Biochemist: The target is an ankyrin repeat protein from Schistosoma: MVITVPSLDDGSGSNSINSTSILPMTQEQKDWLLAIVDCDQPKMTRMLNQHPELAVWKTSINGYTALHYAAKYGDCAAIRLLLGNYHVQVDAQTCEGMTPLHLAAANGNEDVIFLLTSVYKARTDIRDFCGRLPSAYLPKEKEALASECSSLCRCKIVTHNYP

The starting nanobody is: EVQLLESGGGLVQPGGSLRLSCAASGFTFSKSRMSWVRQAPGKGPEWVSGILQKQGITYYADSVKGRFTISRDNSKNTLYLQMNSLRAEDTAVYYCAKMKLLRWLSFTIEYRGQGTLVTVSS

Modelled complex:
């Protein structure tokens, strides 16, 4: 839901772009985001039947698709719907360069990690625009490198898993 | 200590059915990804089916899809494999396996049981 600035929605046209960063969305796009947030697969399915272009639609602010949100929220049913039925790009990148696998790792959604890597063959070697692999976002089961792995050393933890 | 105890194997005719069970202990079963893996005589292990931690989402090898059904009962710490329409090529030792996510985002068998033999022959 676009929260506050109706000027773009009412079609005024003059200087529609402003610094508030409120972007106009169609009612369908607003309803789509609500379905994604609610993890409402029946509604997502109905909406995709009517408007298949929603499967690849990106939010203007951060470049997320439904697949990114599903990976972030751990919604395995939506992952299967989008990748299995609508064949969206498994490695699509947000404005920050994050793939769905980055978001699944960052949110500890191990079931989504399994689907993306084992079923849908997501690449594990794509770096986001901070230079980090998806694996960099997983909590380590082993102790991080000692004191040199303080807040600044999180980037070093990204590098290699056991060969 | 982690234990995985398979049962329910046996001799069955082609087209028949069997239900395998795996009693799990020594770990938090409800938070674990579980799989069935089989090994035919003289062959390497073959992944058969898996069940994810949440929601009971299941996956199957193409060779068994539509015939086998994996399920779990978290209150009984038990994993199941319902095998229908069995074929001679399904003859194998079937293992219950606890899966682990590796740091490079792949999954491997962390623990498996002793297995239960399924023989499909006329």
């Amino acid at each position: 839901m676009v929260i506050t600035v109706p000027s773009l929605d009412d079609g005024s046209g003059s200087n529609s772009i402003n610094s508030t960063s409120i972007l106009p969305m169609t009612q369908e796009q607003k309803d789509w985001l609500l379905a994604i947030v609610d993890c409402d697969q029946p509604k997502m399915t109905r909406m995709l039947n009517q408007h298949p272009e929603l499967a690849v639609w990106k939010t203007s602010i951060n470049g997320y698709t439904a697949l990114h949100y599903a990976a972030k929220y751990g919604d395995c049913a939506a992952i299967r719907l989008l990748l299995g039925n609508y064949h969206v790009q498994v490695d699509a990148q947000t404005c920050e360069g994050m793939t769905p696998l980055h978001l699944a790792a960052a949110n500890g959604n191990e079931d989504v990690i399994f689907l993306l890597t084992s079923v849908y063959k997501a690449r594990t070697d794509i770096r986001d625009f901070c230079g980090r692999l998806p694996s960099a976002y997983l909590p380590k089961e082993k102790e991080a490198l000692a004191s040199e792995c303080s807040s600044l050393c999180r980037c070093k933890i990204v590098t290699h898993n056991y060969p | 200590e982690v234990q995985l105890l398979e049962s329910g194997g046996g001799l069955v005719q082609p087209g028949g059915s069997l239900r395998l069970s795996c009693a799990a202990s020594g770990f938090t079963f409800s938070k674990s990804r579980m799989s069935w893996v089989r090994q035919a005589p003289g062959k390497g292990p073959e992944w058969v089916s898996g069940i994810l931690q949440k929601q009971g989402i299941t996956y199957y090898a193409d060779s068994v899809k539509g015939r086998f059904t994996i399920s779990r009962d978290n209150s009984k710490n038990t994993l199941y494999l319902q095998m229908n329409s069995l074929r001679a090529e399904d003859t194998a030792v079937y293992y219950c396996a606890k899966m682990k996510l590796l740091r490079w985002l792949s999954f491997t068998i962390e623990y498996r049981g002793q297995g239960t033999l399924v023989t499909v022959s006329s």

Structural biologist: Every structure and outcome here is computed, with no laboratory measurement behind it.

Biochemist: The first round makes K100H and R103N in the binder's CDR3 loop. Lys100 has no stable partner, and Arg103 grazes target Ser135 and Leu138. Could these replacements boost binding?

Structural biologist: No, they likely reduce it greatly, so the start remains our template. The variant has no reliable placement, which the sparse original contacts don't explain.

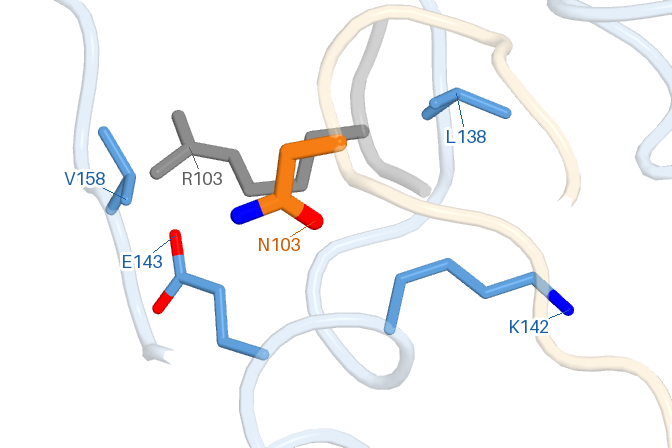
R103N near target Leu138, Lys142 and Glu143, with the old binder overlaid on the new pose (old side chain gray, new orange, target blue). Dashes in these pictures mark polar contacts in a single prediction; a bond that most other predictions lack is treated as absent in the text.

Biochemist: Next, R103N comes with L105W. Binder Leu105 nestles among target Leu101, Ile113, Pro134, Ser135 and Leu138. Should I expect binding to change?

Structural biologist: Expect it to be much worse. No convincing pose emerges. Tryptophan may overfill that hydrophobic pocket, though R103N could also be responsible.

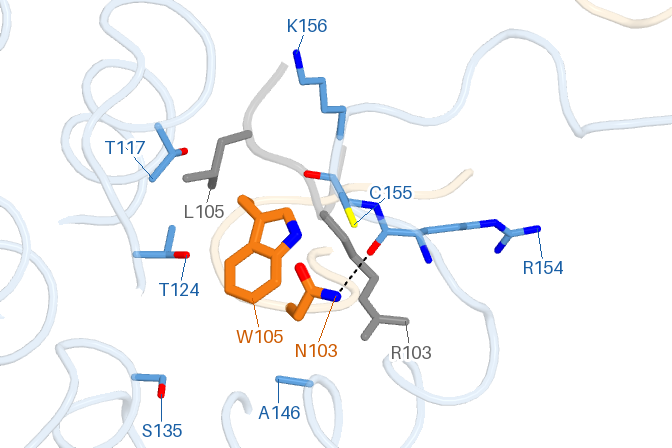
L105W and R103N with target Thr117, Thr124 and Ser135.

Biochemist: Now Q53A and W104D. In CDR2, Gln53's backbone hydrogen-bonds to target Asp111; in CDR3, Trp104 brushes target Thr124. Variant and template bind about equally: true or false?

Structural biologist: False; the variant is predicted to bind better and becomes the template. Both contacts persist, suggesting neither large side chain is needed. The binder shifts, and its Gln55 gains hydrogen bonds to the backbone of target Cys76 and Ala77, which may help.

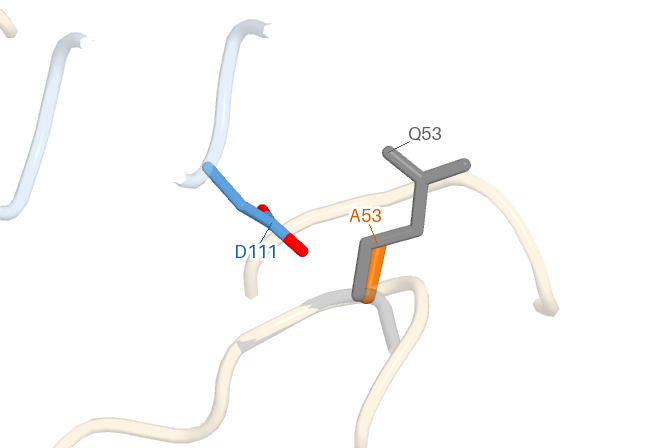
Q53A beside target Asp111, with the old binder overlaid on the new pose.

Biochemist: Binder Leu52, in CDR2, lies against target Cys76, Asp111, Phe114 and Leu115, while Leu105 fills its pocket. Describe the predicted affinity after L52H and L105D.

Structural biologist: It falls steeply, with no dependable pose. Polar groups probably suit these largely greasy sites poorly, though the two effects can't be separated.

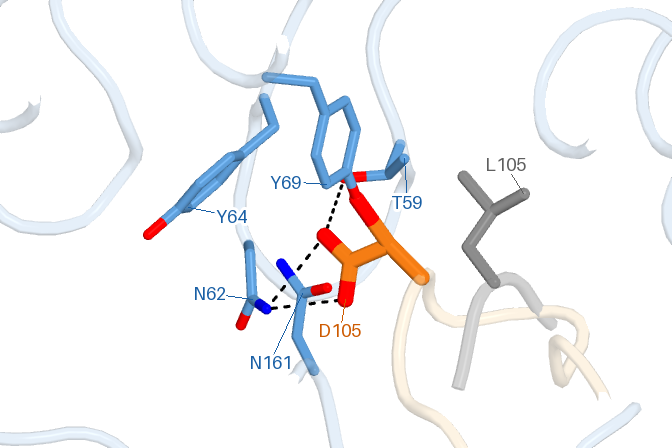
L105D with target Thr59, Asn62 and Tyr64, the old binder overlaid on the new pose.

Biochemist: Binder Lys100 now forms a salt bridge with target Glu148, and Leu102 skims target Leu138 and Cys149. Are K100L and L102E likely to hurt?

Structural biologist: No, binding probably stays about the same, and the template stands. Binder Glu102 still skims target Leu138. The bridge disappears, so it may contribute little.

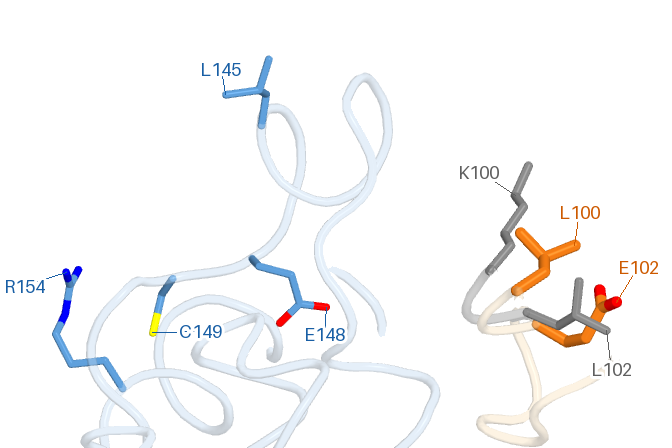
K100L and L102E with target Leu145, Glu148 and Cys149.

Biochemist: Binder Gln55 bonds to target Cys76 and Ala77; the binder's Leu101 rests on target Glu110, Ile113 and Leu138. Could Q55W with L101W strengthen binding?

Structural biologist: No, it likely weakens sharply. The placement becomes uncertain, perhaps because one or both bulky rings don't fit.

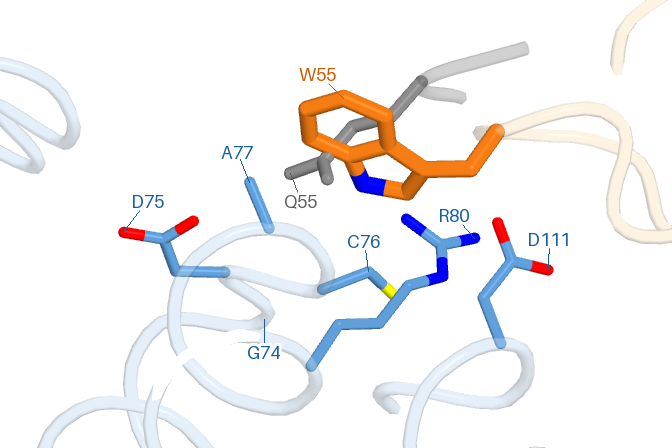
Q55W with target Gly74, Cys76 and Ala77.

Biochemist: Arg33, in CDR1, forms salt bridges with target Glu110 and Asp111, and binder Gln55 has those bonds to the target backbone. Should I expect R33I and Q55M to leave binding intact?

Structural biologist: Expect a change for the better, giving a new template. The bridges and bonds go, and Met55 finds no lasting partner, but Ile33 meets target Phe114. Binder Val37 and Pro45 also reach target Ile157. Hydrophobic packing may outweigh the polar losses.

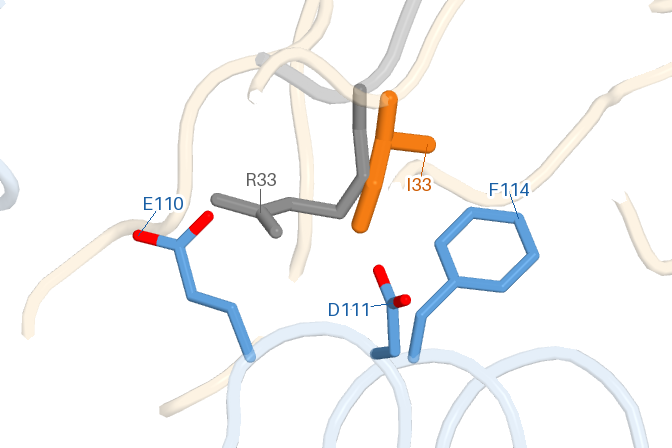
R33I with target Glu110, Asp111 and Phe114.

Biochemist: I33E replaces that isoleucine on target Phe114, and K54E a lysine whose backbone bonds to target Asp111. Binding stays level: true or false?

Structural biologist: False; predicted binding is far worse. The backbone bond survives, but binder Glu33 sits near target Glu110 and Asp111, where like charges probably repel.

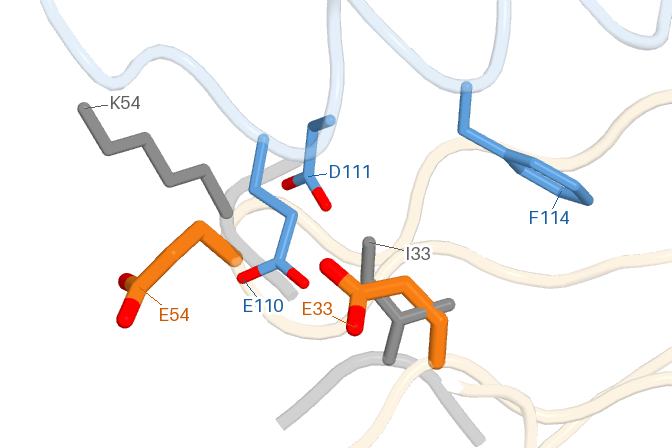
I33E and K54E with target Glu110, Asp111 and Phe114.

Biochemist: Binder Leu52 occupies the patch around target Phe114, and Thr108 hydrogen-bonds to the backbone of target Cys153. What do L52R and T108A do to predicted affinity?

Structural biologist: It plunges, leaving no trustworthy pose. Burying arginine's charge in that patch is a plausible cost.

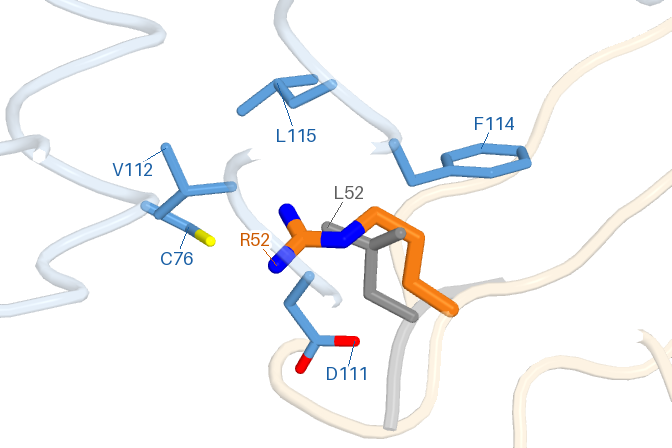
L52R with target Cys76, Val112, Phe114 and Leu115.

Biochemist: At those same contacts, is L52R with T108D likely to hurt?

Structural biologist: Yes, likely severely, and again the pose is unresolved. Arginine is the common suspect, but both rounds also remove the threonine.

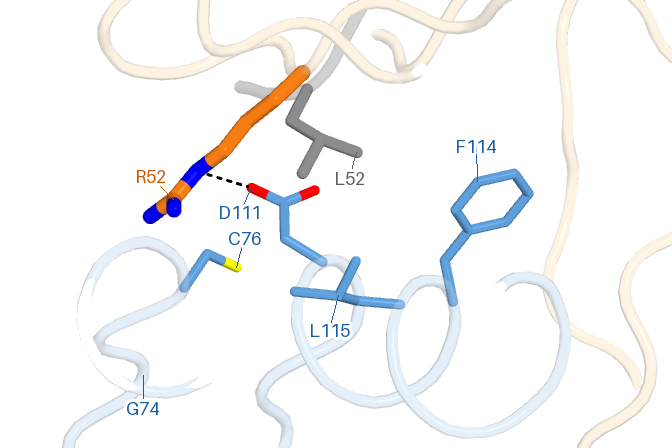
L52R with target Gly74, Cys76, Asp111 and Phe114.

Biochemist: Binder Met55 lacks a consistent contact, and Ser106 just reaches target Lys156. Could M55Q and S106R boost binding?

Structural biologist: Yes, they likely do, and both enter the template. Gln55 rests on target Cys76 and hydrogen-bonds to its backbone and that of target Gly74, while Arg106 only grazes target Thr117. Those bonds may help, though neither replacement is tested alone.

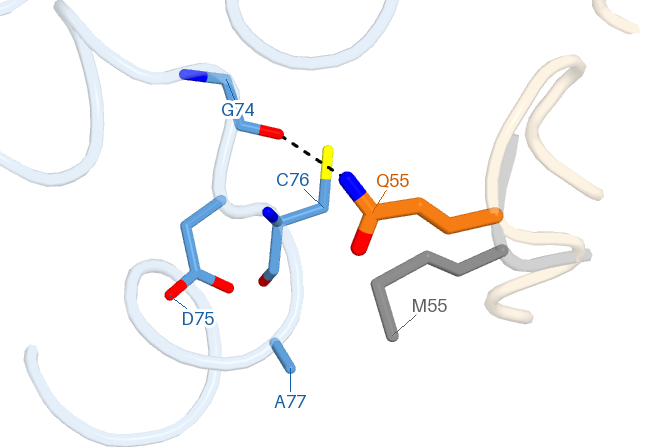
M55Q with target Gly74, Asp75, Cys76 and Ala77.

Biochemist: Binder Asp104 brushes target Thr124, and Leu105, in its pocket, now makes a backbone bond to target Thr117. Should I expect D104Q and L105I to change binding?

Structural biologist: Yes, for the worse, in the prediction. Gln104 keeps the light contact, but the pose shifts and Ile105 loses target Ile113 and Thr117 while gaining Thr124. Isoleucine branches nearer the backbone and may fit less well.

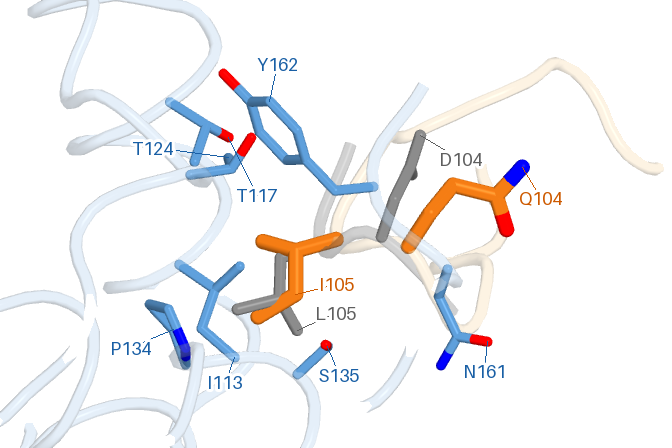
D104Q and L105I with target Ile113, Thr117 and Thr124.

Biochemist: Binder Ile33 touches target Glu110 and Phe114, and Ala53's backbone bonds to target Asp111. With I33F and A53H, binding matches the template's: true or false?

Structural biologist: False; modelled binding is much weaker. Phe33 keeps target Phe114, but His53 loses its bond, and the shifted binder's Leu52 leaves target Cys76 and Leu115. Added bulk may displace CDR2.

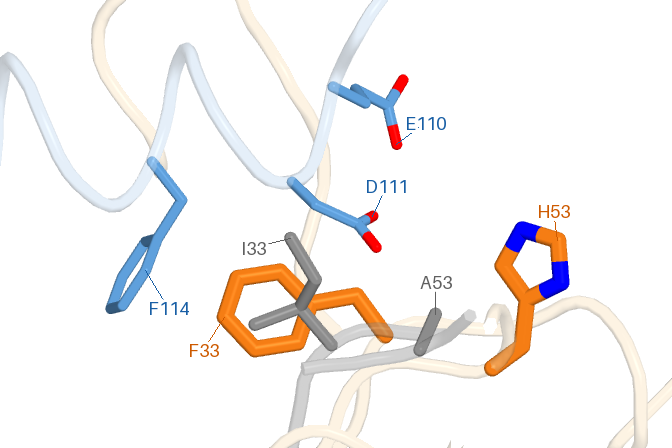
I33F and A53H with target Glu110, Asp111 and Phe114.

Biochemist: Binder Phe107 leans on target Glu110, Ile113 and Phe114, whereas Ile109 has no regular partner. Describe the effect of F107N and I109Y.

Structural biologist: Predicted affinity falls. In a shifted pose, Asn107 hydrogen-bonds to target Thr117 and Val158, and Tyr109 to target Lys156. These bonds apparently can't make up for the lost aromatic packing.

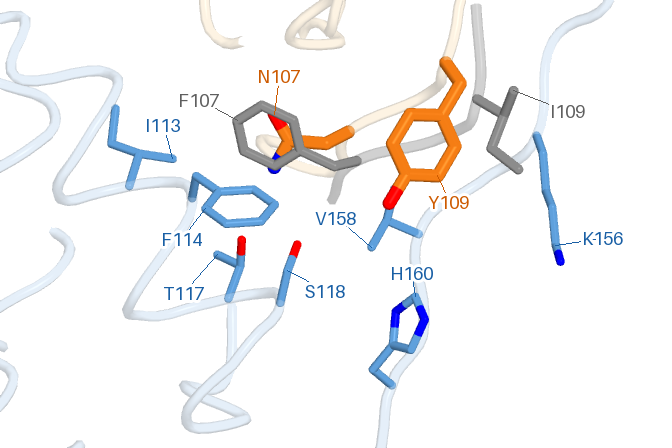
F107N and I109Y with target Phe114, Thr117, Lys156 and Val158.

Biochemist: Binder Gln55 bonds to target Gly74 and Cys76, and Ile57 contacts target Cys76 and Ala77. Are Q55V and I57F likely to hurt?

Structural biologist: No, binding probably holds steady, and the template is kept. The pose moves, Val55 retains only packing against target Cys76, and Phe57 adds target Arg80, perhaps offsetting the lost bonds.

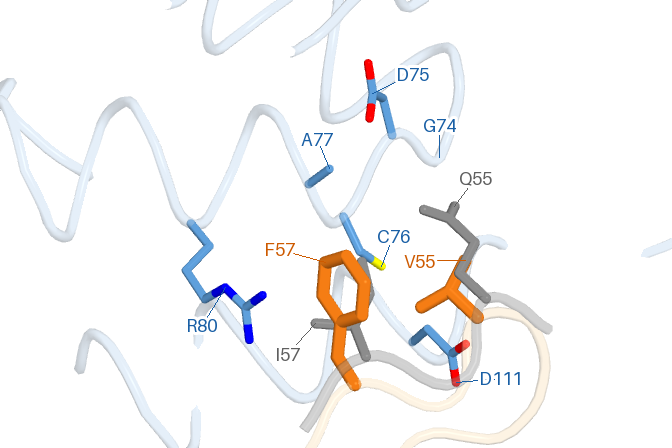
Q55V and I57F with target Cys76, Ala77 and Arg80.

Biochemist: Binder Leu52 and Gln55 both touch target Cys76. Could L52K with Q55F improve binding?

Structural biologist: No, it likely drops a long way, with no credible pose. Like arginine, lysine would bring charge into a mostly hydrophobic site.

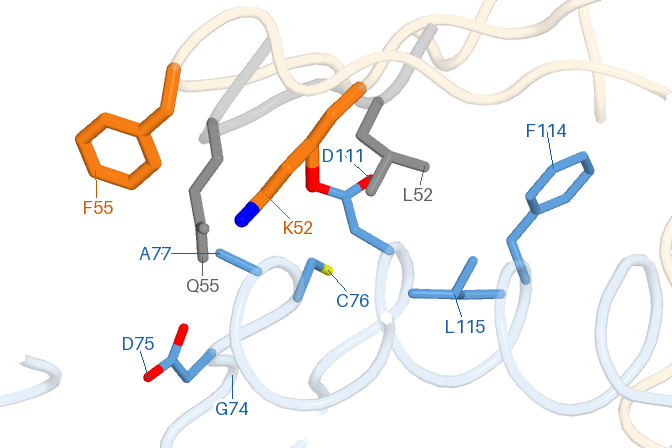
L52K and Q55F with target Cys76, Phe114 and Leu115.

Biochemist: Binder Ile33 sits against target Glu110 and Phe114, and Lys54's backbone bonds to target Asp111. Should I expect I33Y and K54N to leave binding intact?

Structural biologist: Expect a large change for the worse. Tyr33 hydrogen-bonds to target Asp111, but the binder moves and its positions 53 to 55 lose their bonds. As with phenylalanine, a ring here may crowd CDR2 away.

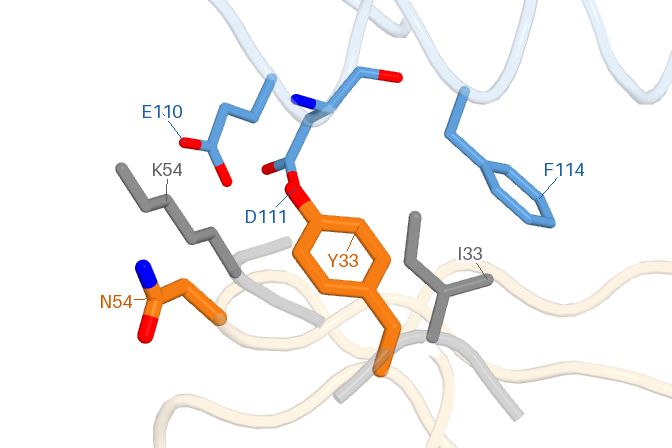
I33Y and K54N with target Glu110, Asp111 and Phe114.

Biochemist: Take L52F and Y111W. Binder Leu52 covers its usual patch, while Tyr111 makes no persistent contact. Binding is about equal: true or false?

Structural biologist: False; it is predicted to be far worse. Phe52 keeps leucine's partners and Trp111 gains none, but the pose shifts, parting binder Ile57 from target Ala77 and binder Tyr59 from target Leu115. The ring at 52 may be too large.

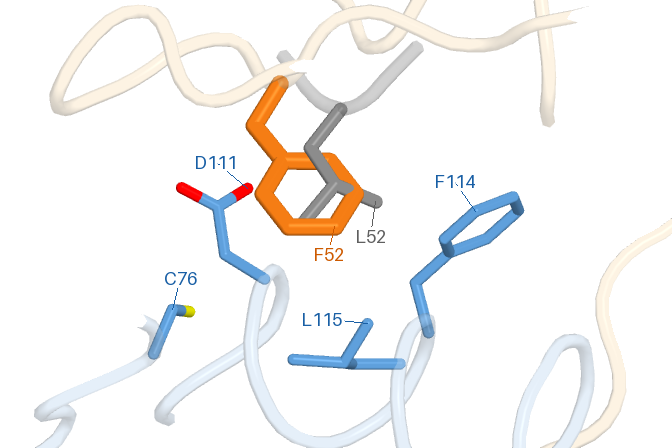
L52F with target Cys76, Asp111, Phe114 and Leu115.

Biochemist: Which variant ranks highest overall?

Structural biologist: The one carrying R33I, Q53A, W104D and S106R, with a confidently modelled interface and far better predicted binding than the start: EVQLLESGGGLVQPGGSLRLSCAASGFTFSKSIMSWVRQAPGKGPEWVSGILAKQGITYYADSVKGRFTISRDNSKNTLYLQMNSLRAEDTAVYYCAKMKLLRDLRFTIEYRGQGTLVTVSS

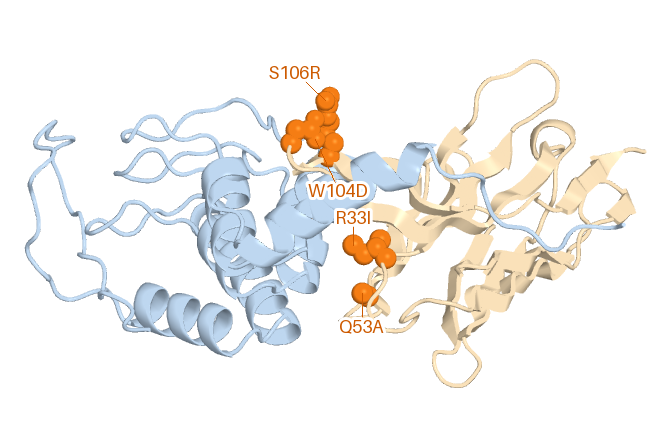
The final complex, target pale blue and binder pale orange, with side chains that differ from the start as orange spheres.

Biochemist: What does this target want from a binder?

Structural biologist: The predictions favor closely fitted hydrophobic side chains, although paired replacements leave individual roles inferred. Binder Ile33, Leu52, Leu101 and Phe107 cover the target helix bearing Ile113 and Phe114, and binder Leu105 fills the neighboring pocket.

They also favor keeping CDR2 seated, with a small residue at 53, backbone bonds from 53 and 54 to target Asp111, and Gln55 and Ile57 by target Cys76. Binder positions 55, 57, 100 and 102 tolerate some variation.

They disfavor charge or rings at binder position 52, an acid or aromatic at 33, departures from leucine at 105, and trading Phe107's packing for hydrogen bonds.